The target is a transcriptional regulator with an XRE-family helix-turn-helix domain, from Desulfovibrio.

Target sequence: MEQDFLCQSFGAIIKSARLRKGLTQYQLADAAGVGRRFIQGVENGHHEAKISTLFHMANAMEVSPMVLIGELEHAMHTGKFPDSIVENLPAKKIGRPQKNKAVSD

Starting binder sequence: MRRLSREERRRRDREYERAFRRLLRQYRETSAEYEETGDPELQEELFELFAKMAAIAALEDGHSEEAAERDGRETLERLRRRARQ

Predicted starting complex, target first:
């Protein structure tokens, strides 16, 4: 169950940074010159965790890649994802049904 | 020299992924010791590890080895300048 924790951690830190910057997936995709599906796949841990992707996302979000590297190594060390920012924001949910809301166990 | 086959590209990508995992482990170990000691030489080692990651990112983007090494050196010097302030 924890076989590819790097990809999951990588996606979590990208999502956390995006939400801290107040960006939607569409806005990040546009800034990075990629499709929204790519951002969604990265954030969900479905893509390889390439160093170049980290640098491209950091540049697009105007955050330091070194900060993201530190967050990633911390997640890999502790065995835990960075916390989801969504749990800390009182955002209205989009009309798509999401079962468990994923904000609480 | 010669263009890479699909198989060669996949092997190269796996090599870069292994390097990424290795650099992250080294970064974690050095960072943990830095947090315990405050040793400025360990901070320098963290800068060097980050610069190596920047160089690999350039290689993944298809830049030459010379360009990637230049990017790494420039990143390292920028980090050093900021740390001196």
């Amino acid at each position: 169950m924890e076989q590819d924790f790097l990809c999951q951690s990588f996606g979590a830190i990208i999502k956390s940074a995006r939400l801290r910057k107040g960006l939607t997936q569409y806005q990040l995709a546009d800034a990075a010159g990629v499709g929204r599906r790519f951002i969604q796949g990265v954030e969900n841990g479905h893509h390889e965790a390439k160093i170049s992707t980290l640098f491209h996302m950091a540049n697009a979000m105007e955050v330091s890649p070194m900060v993201l590297i530190g967050e990633l190594e911390h997640a890999m060390h502790t065995g835990k994802f960075p916390d989801s920012i969504v749990e800390n924001l009182p955002a209205k949910k989009i009309g798509r049904p999401q079962k468990n809301k994923a904000v609480s166990d | 020299m010669r263009r890479l086959s699909r198989e060669e590209r996949r092997r190269r990508d796996r090599e870069y992924e292994r390097a990424f995992r290795r650099l992250l482990r080294q970064y974690r170990e050095t960072s943990a010791e830095y947090e315990e000691t405050g040793d400025p030489e360990l901070q320098e080692e963290l800068f060097e590890l980050f610069a190596k990651m920047a160089a690999i990112a350039a290689l993944e983007d298809g830049h030459s080895e010379e360009a990637a090494e230049r990017d790494g050196r420039e990143t390292l010097e920028r980090l050093r300048r900021r740390a001196r302030q």

All structures and binding changes described here are computed predictions, not measurements.

The first candidate is F50M, and its predicted affinity for the target decreases sharply. In the binder's second helix, F50 lies against target F55, P65, M66 and I69. Methionine keeps F55 and P65 but loses the other two, and binder F47 also leaves M66. A slender, flexible chain probably covers this hydrophobic patch less well than a broad ring.

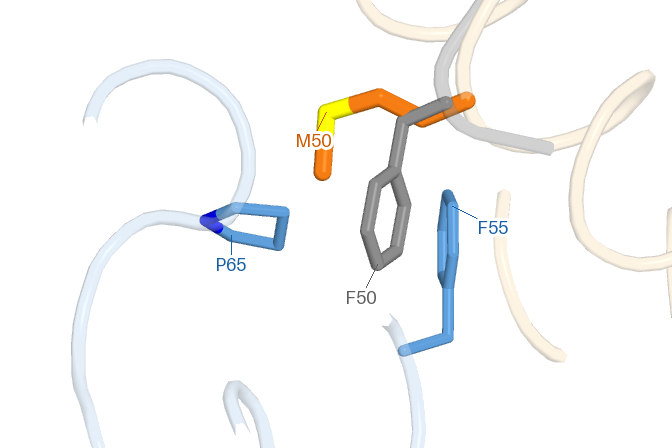
F50M near target F55 and P65, with the old side chain gray, the new one orange and target residues blue. Throughout, dashed lines are the polar contacts of just the one model drawn; some don't hold up in repeat predictions, and the text doesn't count them.

Binding-wise, the A57N/D61S variant is predicted to be severely impaired. Both swaps fall in the second helix, where A57 nestles against target I51, S52 and F55, and D61 hydrogen-bonds to target H56. The variant cannot be placed reliably on the target. Asparagine may crowd a tight site and serine may fall short of H56, but their effects cannot be separated.

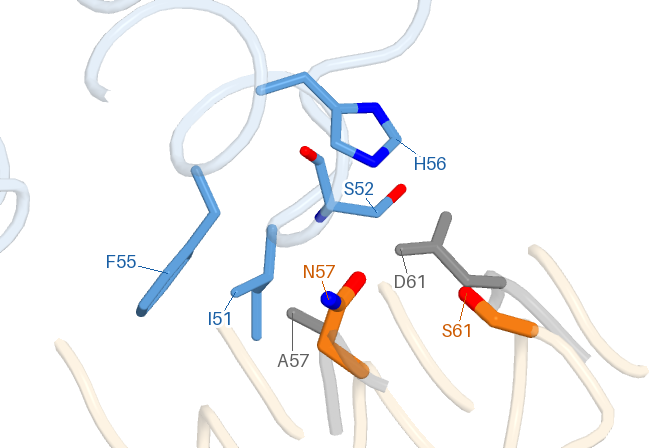
A57N/D61S laid onto the parent's pose, with target I51, S52, F55 and H56.

The E17Q variant, set against the parent sequence, is a much weaker binder in the model. E17, in the first helix, sits near the like charges of target D4 and E48, while the neutral glutamine only grazes E48. Elsewhere, binder R21 loses target L6, binder L24 gains target E73, and binder E60 shifts its packing from target S52 to I51. Removing repulsion would ordinarily help, and these small rearrangements do not readily explain the loss.

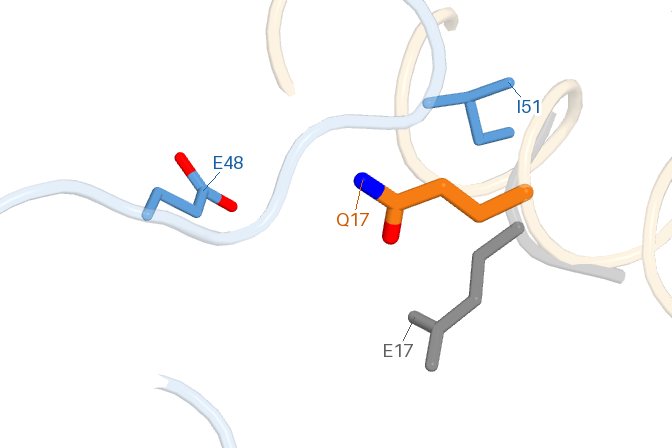
E17Q with target E48 and I51.

With T75L, predicted affinity increases. Neither threonine nor leucine at this third-helix position touches the target steadily. Binder Y27 moves from target I69 to G70, binder F47 loses target M66, and binder F50 loses target F55. The contacts offer no clear reason for the gain, although leucine favors helices more than threonine does and may steady the binder. T75L becomes the parent sequence.

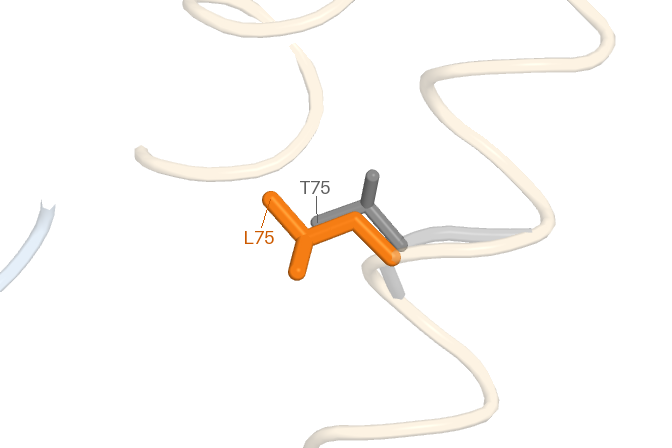
T75L, with no target residue close enough to be drawn.

The D13E/R28N variant is expected to bind far less well. In the parent's first helix, D13 lies near the like-charged target E48, and R28 rests on target E73 and H77, hydrogen-bonding to the histidine. No dependable complex emerges for the variant. Asparagine lacks arginine's reach and positive charge, a plausible handicap beside E73, though it is not tested alone here.

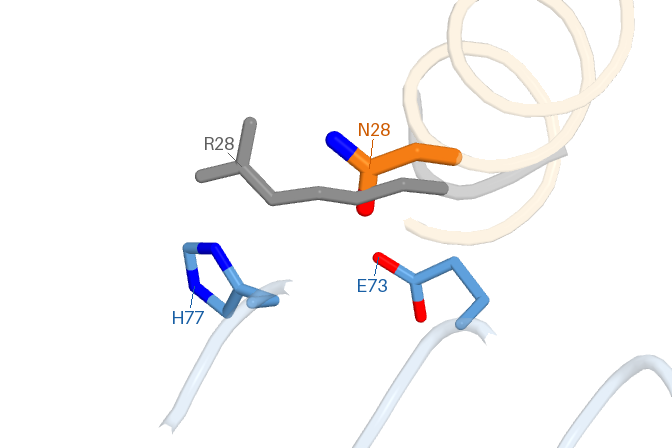
R28N laid onto the parent's pose, with target E73 and H77.

E17Q, now made on the parent sequence carrying T75L, is predicted to be a roughly equivalent binder. In this background E17 has no steady partner, whereas glutamine leans on target E48 and hydrogen-bonds to the backbone of target A49. An amide suits this acidic loop, yet the new contacts bring no clear gain. The contrast with the earlier E17Q candidate suggests that the swap's effect depends on the rest of the binder.

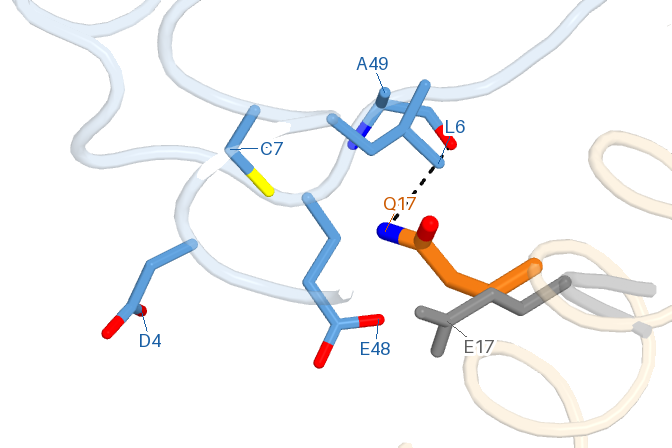
E17Q with target D4, L6, C7, E48 and A49.

The R21I/D61Y variant's computed affinity falls steeply. In the parent, binder R21 lies against target L6 and binder D61 hydrogen-bonds to target H56; the variant's position on the target is uncertain. Isoleucine is shorter and branched near the backbone, while tyrosine puts a bulky ring in place of a small acid. Either could be responsible.

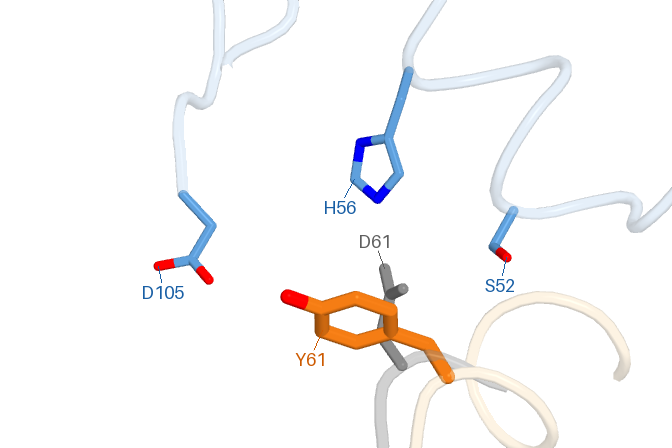
D61Y laid onto the parent's pose, with target S52, H56 and D105.

F50M, repeated in the T75L background, again leaves predicted binding badly impaired. Here F50 covers target M66 and I69, and with methionine the model finds no convincing arrangement. The same result in two backgrounds suggests that hydrophobicity alone is insufficient and that the ring's shape matters.

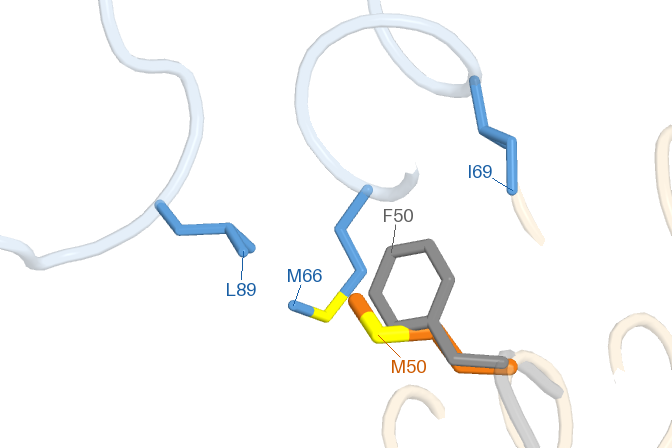
F50M laid onto the parent's pose, with target M66, I69 and L89.

Set against the parent sequence, E60M/D61E is predicted to be a far weaker binder. E60, in the second helix, fits against target K50, I51 and S52, hydrogen-bonding to the backbone of I51 and S52 and to the S52 side chain. The variant has no reliable docking position. Methionine has similar length but cannot reproduce the carboxylate's bonds; lengthening binder D61 may also disturb its bond to target H56.

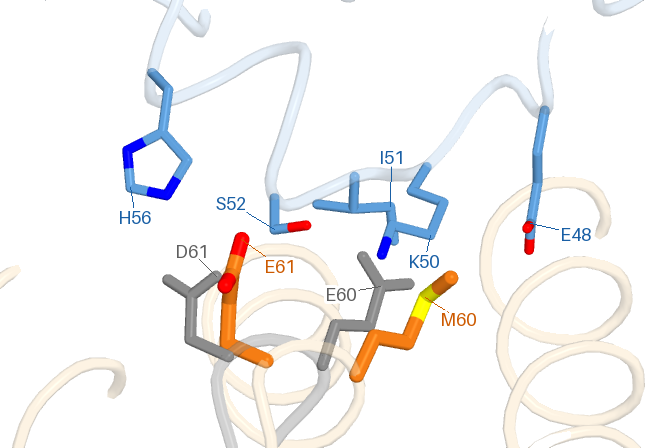
E60M/D61E laid onto the parent's pose, with target E48, K50, I51, S52 and H56.

With E60I alone, modelled affinity drops drastically. The isoleucine side chain can accept none of the hydrogen bonds that glutamate receives from target I51 and S52, and the binder is no longer placed with confidence. Backbone amides at the start of a target helix typically favor a negatively charged acceptor, so E60 probably serves as an anchor.

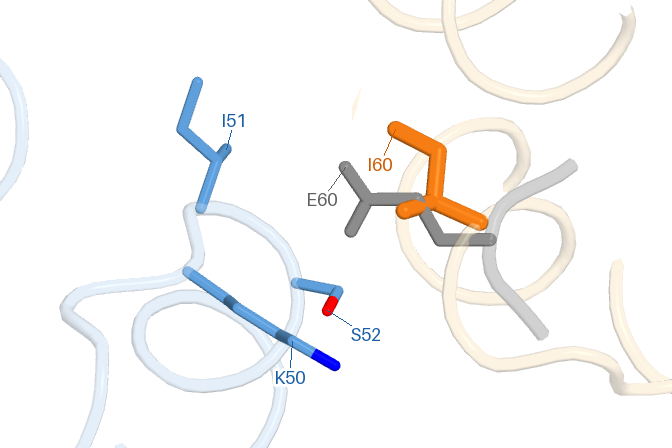
E60I with target K50, I51 and S52.

Binding-wise, the R28L variant is heavily impaired in the prediction. Leucine still touches target E73 and H77 but loses the hydrogen bond to H77. Binder Y27 also leaves target G70, while binder Y16 gains target K50. Nonpolar contact seems a poor substitute for a long, positively charged hydrogen-bond donor here, a reading that also fits the candidate containing R28N.

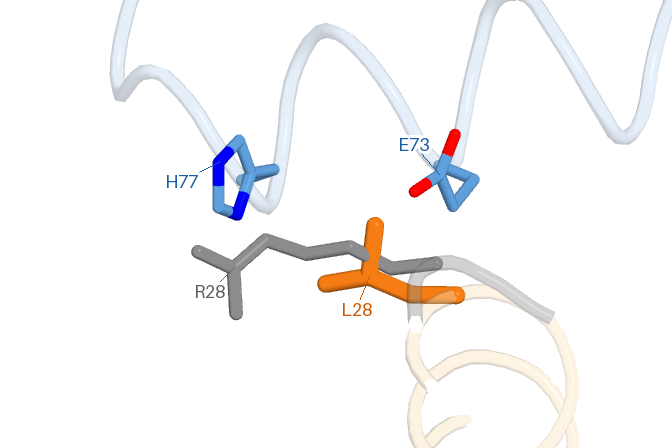
R28L with target E73 and H77.

The A57L variant is expected to be a much weaker binder than the parent sequence. Alanine fits closely against target I51, S52 and F55, whereas leucine yields no trustworthy complex. Since the earlier candidate with polar asparagine here fares similarly, size is the likely problem: a larger side chain may hold the second helix off the target.

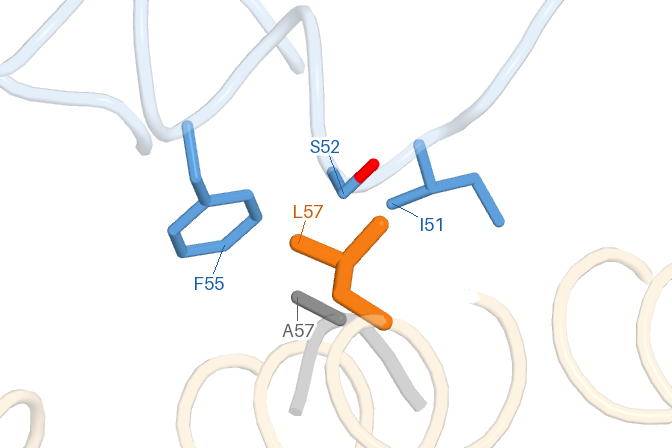
A57L with target I51, S52 and F55.

The D13E/R21H variant's predicted affinity is essentially maintained. Binder E13 now touches target E48 but remains an acid beside an acid, and binder H21 preserves arginine's contact with target L6. Arginine therefore appears replaceable at 21, at least in this pairing. The tolerance of D13E also points toward R28N as the cause of the earlier D13E/R28N loss. Neither swap is kept.

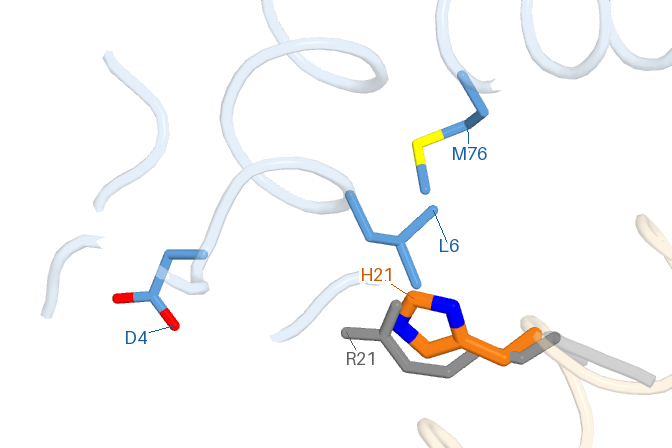
R21H with target D4, L6 and M76.

For F20V/Q85A, computed binding is greatly impaired. F20, in the first helix, spans target A49, K50, I51 and L72, of which valine retains only I51. Binder Y16 gains contacts with target K50 and the I51 backbone, and binder E17 reaches target Q3, while binder R21 loses target L6. Position 85, at the binder's tail, has no steady contact before or after. The missing ring is thus the likelier cause, though F20V is not isolated.

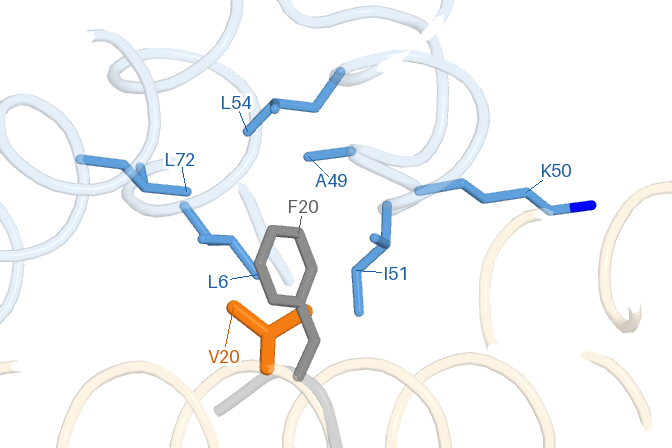
F20V with target L6, A49, K50, I51, L54 and L72.

Compared with the parent sequence, Y27N/E60T is a far weaker binder by prediction. The parent's first helix lays Y27 over target G70 and E73, while binder E60 bonds to target I51 and S52. The variant's placement is unresolved. Asparagine gives up the aromatic surface, and threonine, though polar, is uncharged and probably too short to replace glutamate. The share due to each is unknown.

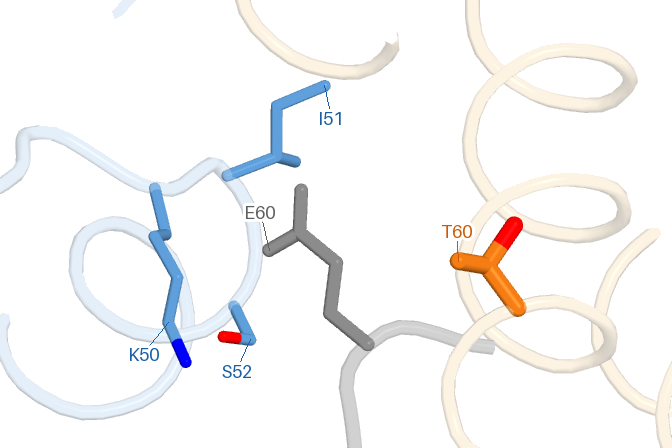
E60T laid onto the parent's pose, with target K50, I51 and S52.

The F20D/E60W variant's expected affinity decreases greatly, and no credible binding arrangement is found. Aspartate brings a charge to the place where F20 meets hydrophobic target I51 and L72. Tryptophan puts a large ring where E60 accepts hydrogen bonds from target I51 and S52. Each swap plausibly mismatches its site, but the pair cannot show which costs more.

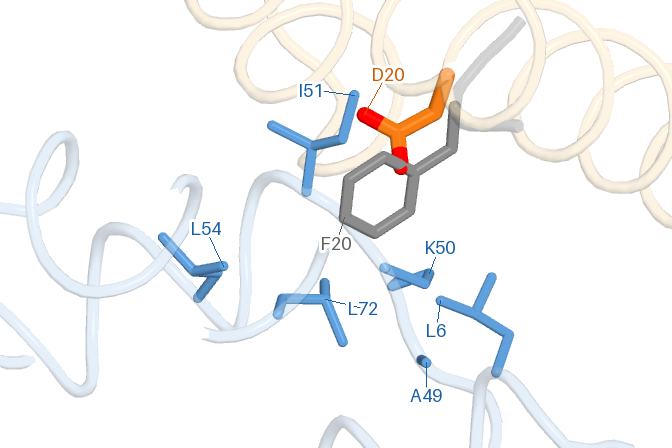
F20D laid onto the parent's pose, with target L6, A49, K50, I51, L54 and L72.

Binding-wise, the E17Q/I56L variant is predicted to be improved. Binder Q17 again meets target E48 and hydrogen-bonds to the A49 backbone, where glutamate has no steady contact. In the second helix, L56 touches target I51 just as isoleucine does. Because E17Q alone changes little on this parent, the gain appears to require I56L, by itself or together with Q17. Leucine may fit I51 better or stabilize the helix, but the contacts do not say. Both swaps join T75L in the parent sequence.

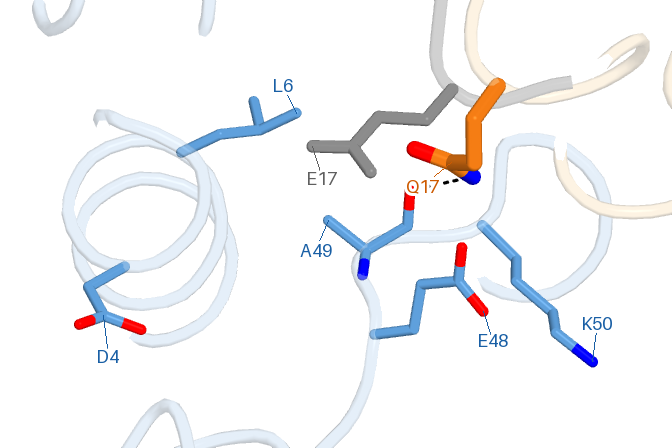
E17Q with target D4, L6, E48, A49 and K50.

The R21T/L79H variant, set against this new parent, is a weaker binder in the model. Binder R21 reaches target Q3 and L6, whereas threonine only brushes E2 and L6. In the third helix, H79 loses leucine's faint touch on target M66. Nearby, binder Y27 trades target G70 for M66 and I69, and binder F47 gains M66, while binder L75 loses M66 and binder M53 loses target F55. Reduced reach at 21 may contribute, but so may the rearrangement around M66.

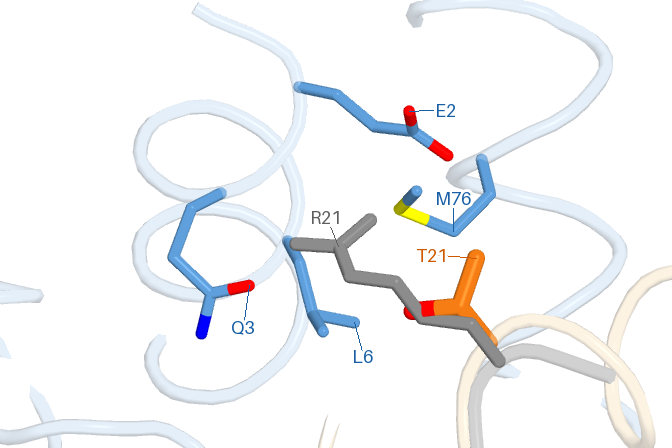
R21T with target E2, Q3, L6 and M76.

The best design overall is E17Q/I56L/T75L. It is predicted to bind better than the starting binder, with a confidently modelled interface in which L75 now touches target M66.

Final binder sequence: MRRLSREERRRRDREYQRAFRRLLRQYRETSAEYEETGDPELQEELFELFAKMAALAALEDGHSEEAAERDGRELLERLRRRARQ

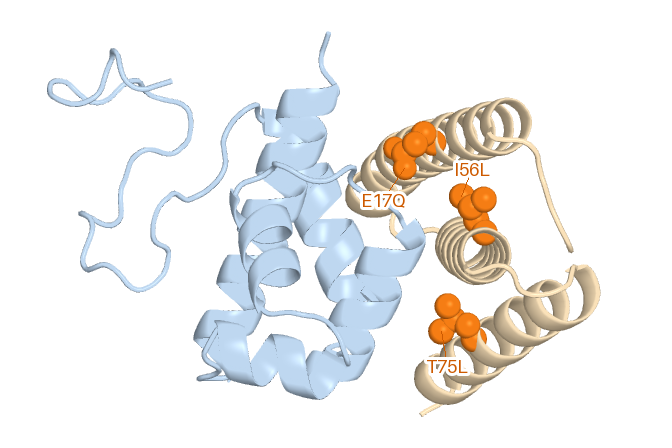
The final complex, with the target pale blue, the binder pale orange and the side chains that differ from the start as orange spheres.

The predictions favor a binder that covers this target's hydrophobic surface with well-fitted side chains. Binder F20 meets target K50 and I51, and binder F50 covers target M66 and I69; both positions appear to need an aromatic ring. Binder position 57 is best kept as small as alanine, against target I51, S52 and F55. Binder L24, M53 and A54 complete this surface but are never varied, and Y27, over target G70 and E73, is changed only alongside E60.

Among the polar contacts, the predictions favor glutamate at binder position 60 to bond with target I51 and S52, and arginine at 28 beside target E73 and H77. Binder position 21 accommodates arginine, or histidine when paired with D13E, against target L6. Glutamine at 17 suits the target's E48 and A49 loop in the company of leucines at 56 and 75, but is not favorable in every background. The changes to avoid are removing the rings at 20 and 50, adding bulk at 57, and giving up the long, charged side chains at 28 and 60.